# A minibinder against a MazG-like domain, swap by swap

The starting design was a helical minibinder of 94 residues, seated along a helix and the neighbouring loops of its target, an NTP pyrophosphohydrolase MazG-like domain-containing protein from Bacillota. All structures and outcomes here were computed, not measured.

Target sequence: MKGRIKVNLQHIQELVESFTKSKGMNSDVNVRVIDLASEVGELSKEVLKGTNYGNKDFKKTEQWDSEIGDVLFSLICLANESNTSLEDCLKQVLNKYKERFASSGNMGSGK

Starting binder: MSKKQRIVALKIEMDKIMLGGDIRNEQQAEEAAERIRRLIRELARALRRVGRSTTDPELIRIIRKIQRFLDDFDPEEWLRKLLERFREEERHHH

The binder's first helix laid Val8, Lys11, Met18 and Leu19 along a mostly nonpolar target stripe running from Val33 to Leu48. Its third helix faced a more charged edge, which included target Arg32, Asp35 and Glu39. Its fourth helix reached the target loop carrying Tyr53 and Asn55. This design served as the first lead, and each variant was made from the current lead and compared with it.

## I62Y + F69Y

Both swaps fell in the binder's third helix, where Ile62 rested on target Ile34 and Asp35, and Phe69 covered target Gly41, Glu42 and Lys45. The short version for I62Y + F69Y: likely much worse binding.

The variant could not be placed reliably on the target and was dropped. Tyrosine added bulk and a hydroxyl at both sites, which these closely fitted positions may not have accommodated.

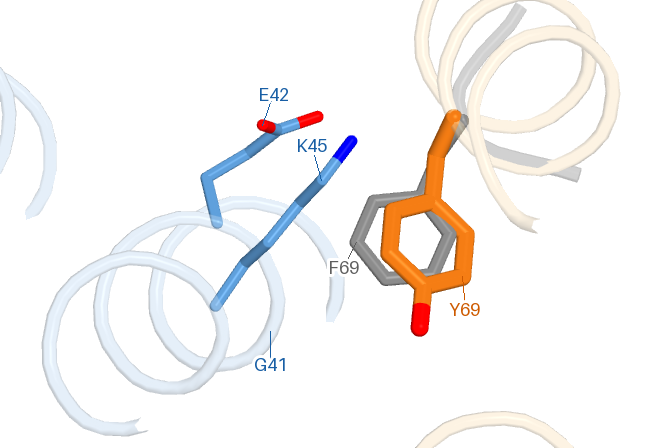
F69Y laid onto the earlier design's pose, with the old side chain gray, the new one orange, and target Gly41, Glu42 and Lys45 blue. These views use one predicted model apiece and draw its polar contacts as dashes; the text goes by what most predictions agree on, which may be fewer bonds.

## K4T + E58V

Binder Lys4, in the first helix, formed a salt bridge with target Asp28 and touched Ile34. Binder Glu58, in the third, paired with target Arg32 and lay against Met25 and Ser27. With K4T + E58V, the binder was predicted to hold the target less tightly.

The shorter side chains kept the packing but neither salt bridge, suggesting that one or both charge pairs mattered. The lead was unchanged.

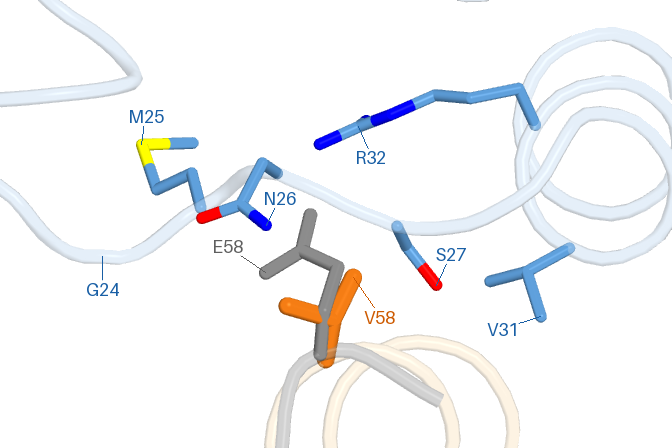
E58V beside target Met25, Ser27 and Arg32.

## F69Y + W78Y

Two binder aromatics became tyrosine: Phe69, over target Gly41, Glu42 and Lys45, and fourth-helix Trp78, against target Tyr53. When it came to F69Y + W78Y, modelled binding got far worse.

Both rings kept their partners, and binder Tyr78 and Leu19 also reached target Leu48, so the contacts did not explain the loss. Burying an unpaired hydroxyl at position 69 would fit both F69Y variants, though neither isolated that swap. The pair was discarded.

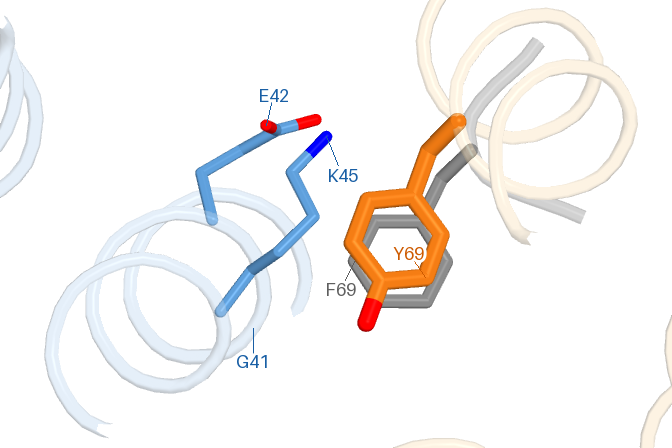
F69Y with target Gly41, Glu42 and Lys45.

## K4V + E58Q

These swaps removed the charges that paired binder Lys4 with target Asp28 and binder Glu58 with target Arg32. K4V + E58Q likely made a far poorer binder than the current lead.

Binder Val4 touched target Asn30 and Ile34, while binder Gln58 met target Met25 and hydrogen-bonded to the Gly24 backbone. Elsewhere, binder Asp56 lost its hydrogen bond to target Ser27, and binder Phe69 left target Glu42. The new neutral contacts apparently could not replace the salt bridges, and the lead stayed.

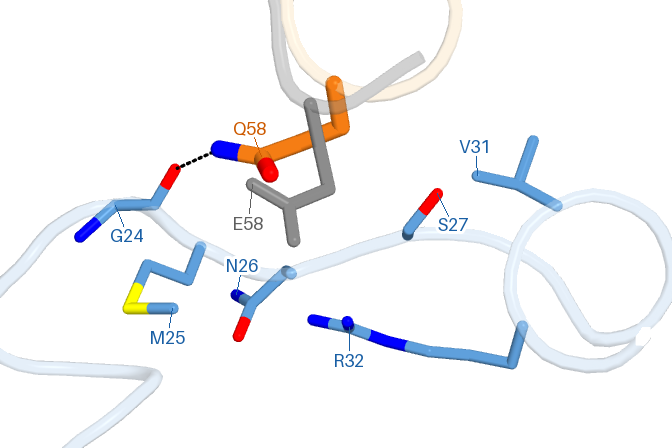
E58Q near target Gly24, Met25 and Arg32.

## K11N + I62N

Asparagine replaced binder Lys11, which lay on target Ala37, and binder Ile62, which lay on target Ile34 and Asp35. For predicted binding, K11N + I62N was strongly detrimental.

Binder Asn11 hardly reached target Ala37. Binder Asn62 hydrogen-bonded to the target Val31 backbone and stayed against Asp35, but left Ile34. Short polar side chains probably covered this surface poorly, despite some added packing elsewhere. Neither swap was kept.

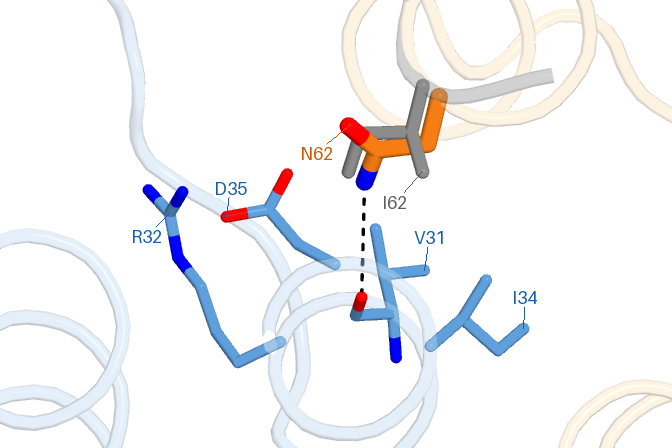
I62N among target Val31, Ile34 and Asp35.

## I66E + K81W

Binder Ile66, in the third helix, sat on target Ser38, and binder Lys81, in the fourth, leaned on target Tyr53. Once I66E + K81W was in place, binding was expected to decrease relative to the current lead.

Binder Glu66 gained a hydrogen bond to target Ser38, and binder Trp81 still met target Tyr53. These contacts offered no clear cause, although the rigid indole may have fitted less well than a flexible lysine. The variant was set aside.

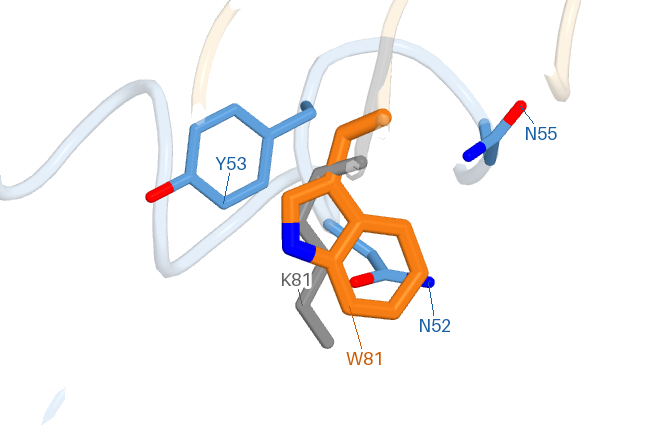
K81W beside target Asn52, Tyr53 and Asn55.

## K65H + K81I

Binder Lys65 bridged target Asp35 and Glu39 from the third helix, while binder Lys81 lay against target Tyr53. In short, K65H + K81I likely meant much worse binding.

Binder His65 traded both salt bridges for a hydrogen bond to target Glu42, whereas binder Ile81 kept its partner. Histidine is shorter than lysine and mostly uncharged, so leaving the two acids unpaired seemed the likelier cost. The lead stood.

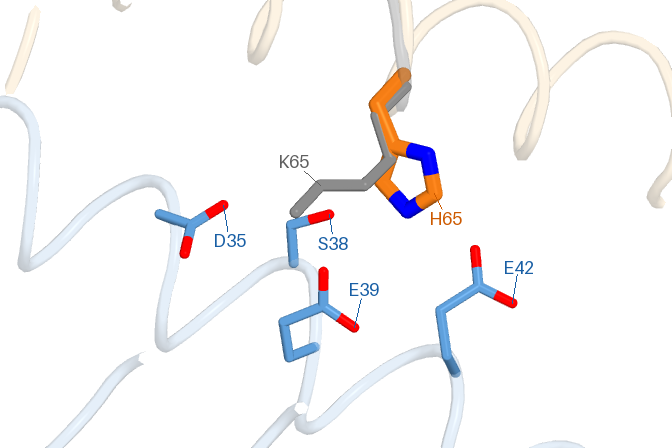
K65H with target Asp35, Glu39 and Glu42.

## K4F + M18L

At opposite ends of the first helix, binder Lys4 paired with target Asp28, and binder Met18 spanned target Ser44 and Leu48. With K4F + M18L, the modelled binder appeared to bind far less tightly.

Binder Phe4 lay on target Asn30 and Ile34 with no salt bridge, binder Leu18 only grazed target Leu48, and binder Phe69 lost target Gly41. The missing charge, leucine's shorter reach or both could have been responsible. Neither swap went forward.

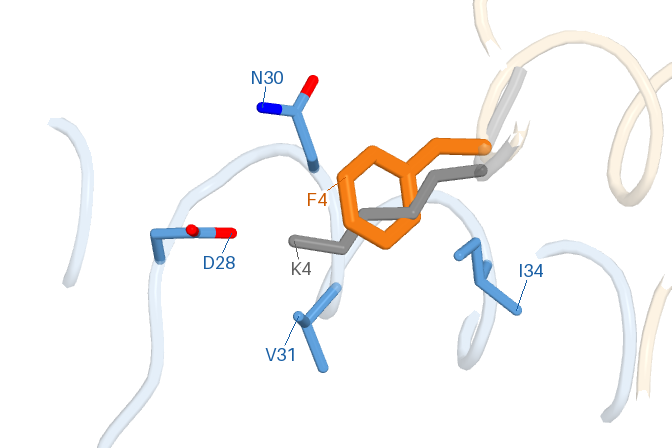
K4F near target Asp28, Asn30 and Ile34.

## S53E + I60L

Binder Ser53, in the second helix, and Ile60, in the third, had no lasting contact with the target. When it came to S53E + I60L, predicted binding stayed about where it was.

Neither replacement engaged the target, which probably explained the tolerance. The starting design remained the current lead.

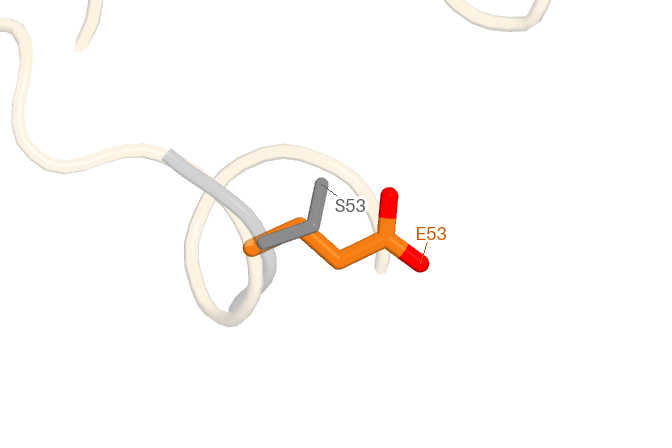
S53E, with no target residue close enough to be drawn.

## D15L + K16A

In the first helix, binder Asp15 only brushed target Ala37, Val40 and Gly41, and its neighbour Lys16 had no regular target partner. D15L + K16A likely gave a poorer binder than the current lead.

Binder Leu15 settled on target Val40 and Gly41, and binder Trp78 gained target Leu48, so the contacts left the decline unexplained. Leucine's shape or some role of Lys16 within the binder might have contributed. The variant was dropped.

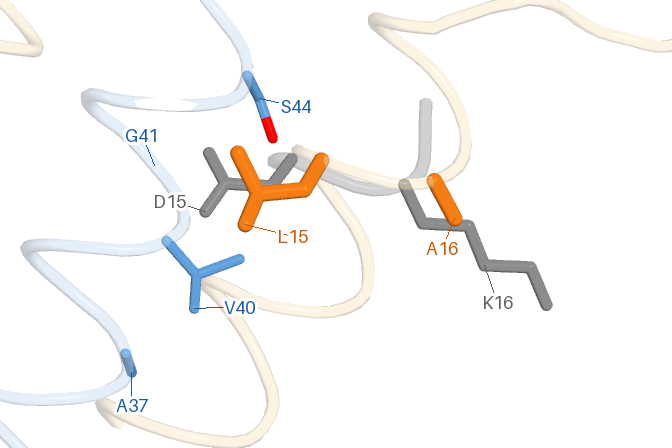
D15L + K16A with target Ala37, Val40, Gly41 and Ser44.

## I62K + K65N

Binder Ile62 touched target Ile34 and Asp35, one helical turn from binder Lys65 and its bridges to target Asp35 and Glu39. For computed binding, I62K + K65N was severely detrimental.

No dependable bound arrangement emerged, and the lead was retained. A lysine at position 62 apparently could not stand in for the one at 65, and it may also have spoiled the packing that isoleucine supplied.

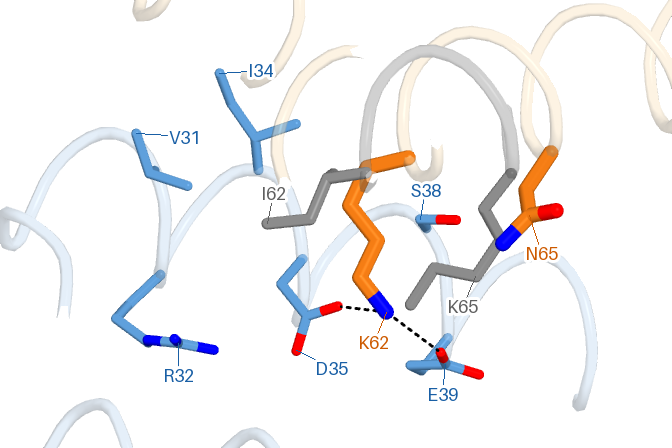
I62K + K65N with target Ile34, Asp35 and Glu39.

## K11Q + D15I

Binder Lys11 rested on target Ala37, and one turn along, binder Asp15 skimmed target Ala37, Val40 and Gly41. Once K11Q + D15I was introduced, binding was expected to increase relative to the current lead.

Binder Gln11 kept target Ala37 and hydrogen-bonded to the Ile34 backbone, while binder Ile15 covered target Val40 and Gly41. Binder Lys4 and Ile7 gained packing, although binder Met18 lost target Leu48 and binder Ile62 lost target Ile34. Replacing a carboxylate beside a nonpolar patch plausibly helped. Yet leucine had reached the same patch in a losing variant, so side-chain shape or the accompanying swap probably mattered too. Both swaps were carried forward as the new lead.

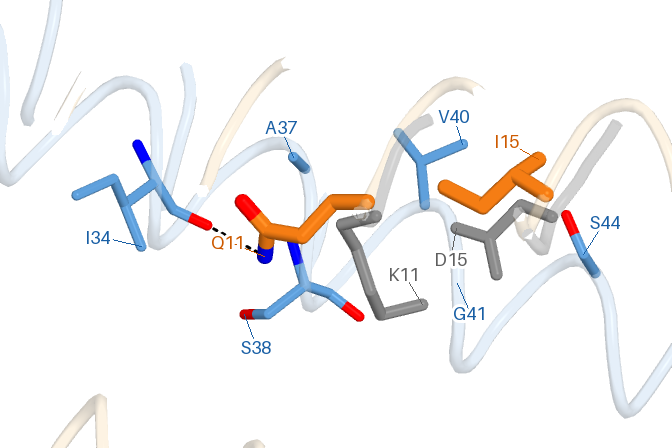
K11Q + D15I against target Ile34, Ala37, Val40 and Gly41.

## I7Q + K65F

Binder Ile7, in the first helix, now lay on target Ile34, and binder Lys65 still bridged target Asp35 and Glu39. The short version for I7Q + K65F: likely far worse binding.

The model found no convincing placement, and the variant was rejected. Phenylalanine could not pair with the acids, and glutamine put a polar group by a hydrophobic side chain. Either mismatch might have hurt.

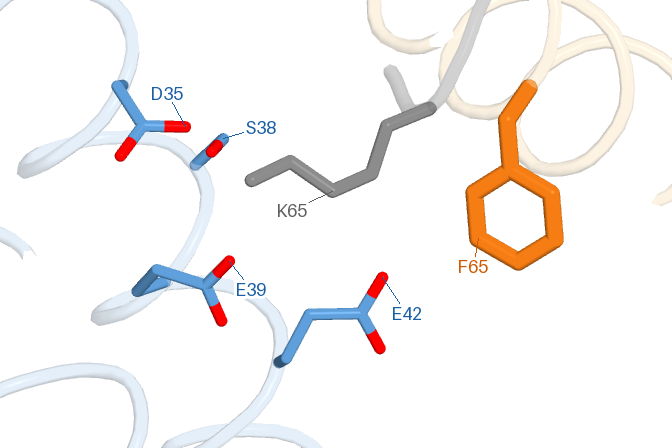
K65F laid onto the earlier design's pose, near target Asp35, Ser38 and Glu39.

## I66E + R85K

Binder Ile66 touched target Ser38, and binder Arg85, in the fourth helix, touched target Asn55. With I66E + R85K, the binder was predicted to bind about as tightly as before.

Both replacements kept those partners, and binder Ile62 regained target Ile34. This hinted that K81W had been the costlier half of I66E + K81W, although the lead had changed in between. Neither swap was adopted.

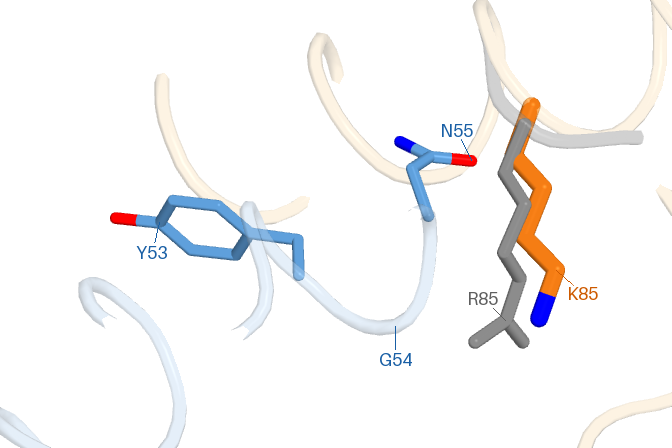
R85K beside target Tyr53, Gly54 and Asn55.

## I62R + R85T

In the current lead, binder Ile62 sat against target Asp35 and binder Arg85 against target Asn55. As for I62R + R85T, modelled binding got much worse.

Binder Thr85 kept its contact. Binder Arg62 formed a salt bridge with target Asp35 but approached the like-charged target Arg32, and binder Lys65 lost its own bridge to that aspartate. The new arginine seemed to displace an existing pair while adding repulsion. The lead was unchanged.

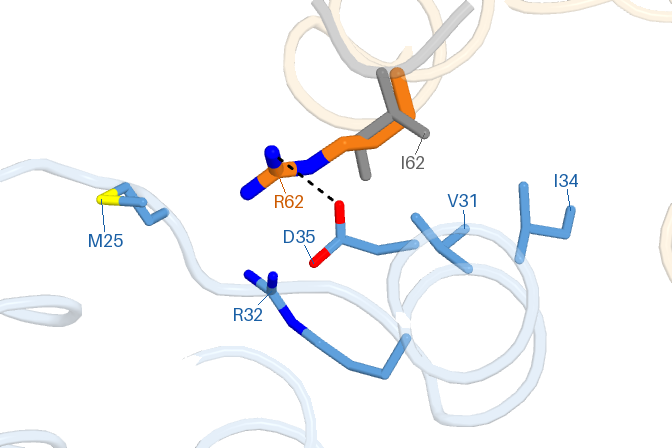
I62R among target Arg32, Ile34 and Asp35.

## R35E + R85N

Binder Arg35, in the second helix, made no persistent target contact, while binder Arg85 lay on target Asn55. R35E + R85N likely produced a better binder than the current lead.

Binder Asn85 stayed on target Asn55 and added hydrogen bonds to the backbone of Asn52 and Tyr53. Binder Glu35 remained out of contact. A compact amide matching the loop backbone was the more direct explanation, but an effect of the charge reversal could not be excluded. Both swaps joined the lead.

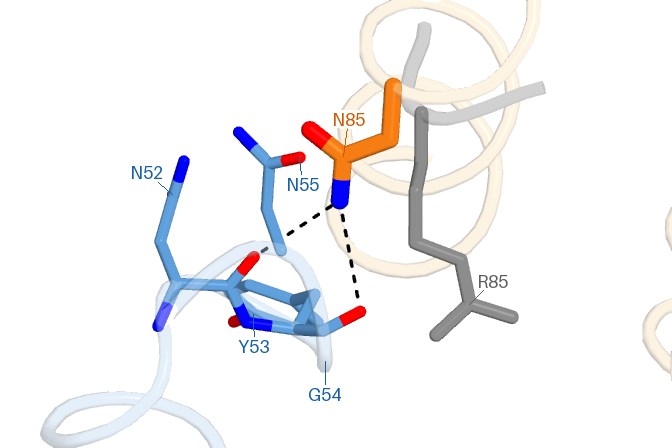
R85N with target Asn52, Tyr53, Gly54 and Asn55.

## Q11Y + K65F

Aromatics replaced binder Gln11, which met target Ala37 and the Ile34 backbone, and binder Lys65, the partner of target Asp35 and Glu39. For predicted binding, Q11Y + K65F was highly detrimental.

As with the earlier K65F variant, the binder had no reliable position on the target. The repeat pointed toward the lost lysine, though tyrosine's bulk might have added to the damage. The variant was discarded.

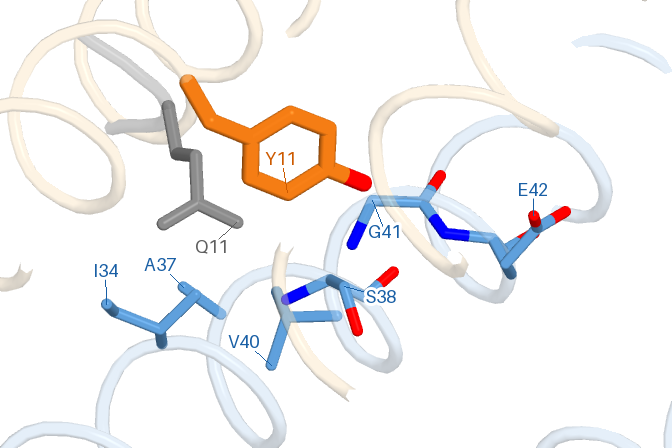
Q11Y laid onto the earlier design's pose, near target Ile34, Ala37 and Ser38.

## D56V + K65R

Binder Asp56, in the loop before the third helix, hydrogen-bonded to target Ser27, and binder Lys65 paired with target Asp35 and Glu39. Once D56V + K65R was made, binding was expected to fall below that of the current lead.

Binder Arg65 preserved both bridges and added hydrogen bonds to target Ser38 and the Asp35 backbone, while binder Val56 scarcely met target Ser27. The lost loop hydrogen bond was a plausible cause, although arginine may have had its own cost. The lead stayed.

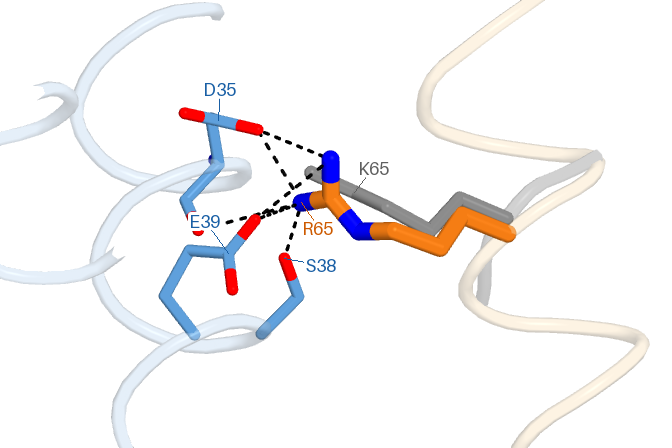
K65R with target Asp35, Ser38 and Glu39.

## I7V + E58Q

Binder Ile7 touched target Ile34, and binder Glu58 bridged to target Arg32 while resting on Met25 and Ser27. In short, I7V + E58Q likely meant worse binding.

Binder Val7 kept its partner, but binder Gln58 retained only target Met25. Every variant that neutralised position 58 had lost ground, which suggested that its charge mattered, though it was never changed alone. Neither swap was kept.

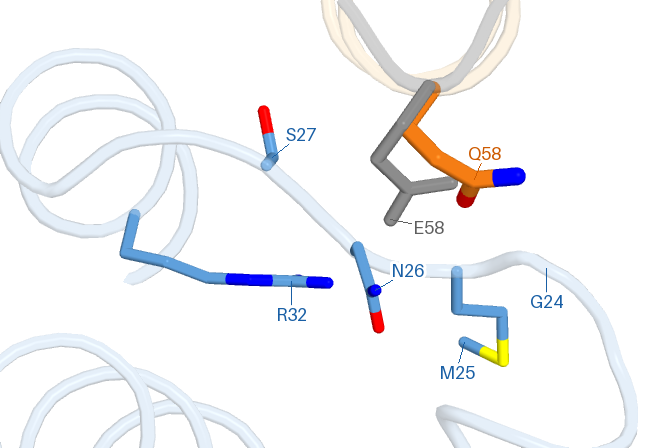
E58Q beside target Met25, Ser27 and Arg32.

## The final design: K11Q + D15I + R35E + R85N

Best design overall: MSKKQRIVALQIEMIKIMLGGDIRNEQQAEEAAEEIRRLIRELARALRRVGRSTTDPELIRIIRKIQRFLDDFDPEEWLRKLLENFREEERHHH

This design was predicted to bind far better than the starting one, and its interface was modelled with confidence.

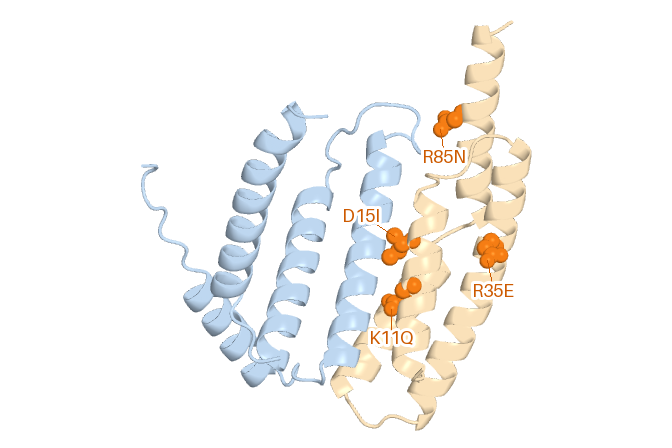
The whole final complex, with the target pale blue, the binder pale orange and the side chains that differ from the start as orange spheres.

## What the predictions favored

Because swaps came in pairs, preferences at single positions remained inferences. The predictions favored matched charges: binder Lys65 against target Asp35 and Glu39, binder Glu58 against target Arg32, and binder Lys4 against target Asp28.

Along the target helix, they favored nonpolar side chains, with binder Ile7, Val8, Ile15, Met18 and Leu19 on one side and binder Ile62 and Phe69 on the other. Binder Trp78 and Lys81 covered target Tyr53. The preferred polar contacts were amides at binder positions 11 and 85 that reached the target backbone, along with binder Asp56 at target Ser27.

The changes to avoid were neutralising the three paired charges, putting polar, charged or aromatic side chains at binder position 62, and adding a hydroxyl to binder Phe69. A new hydrogen bond or salt bridge did not improve predicted binding in any variant that also gave up one of those established charge pairs.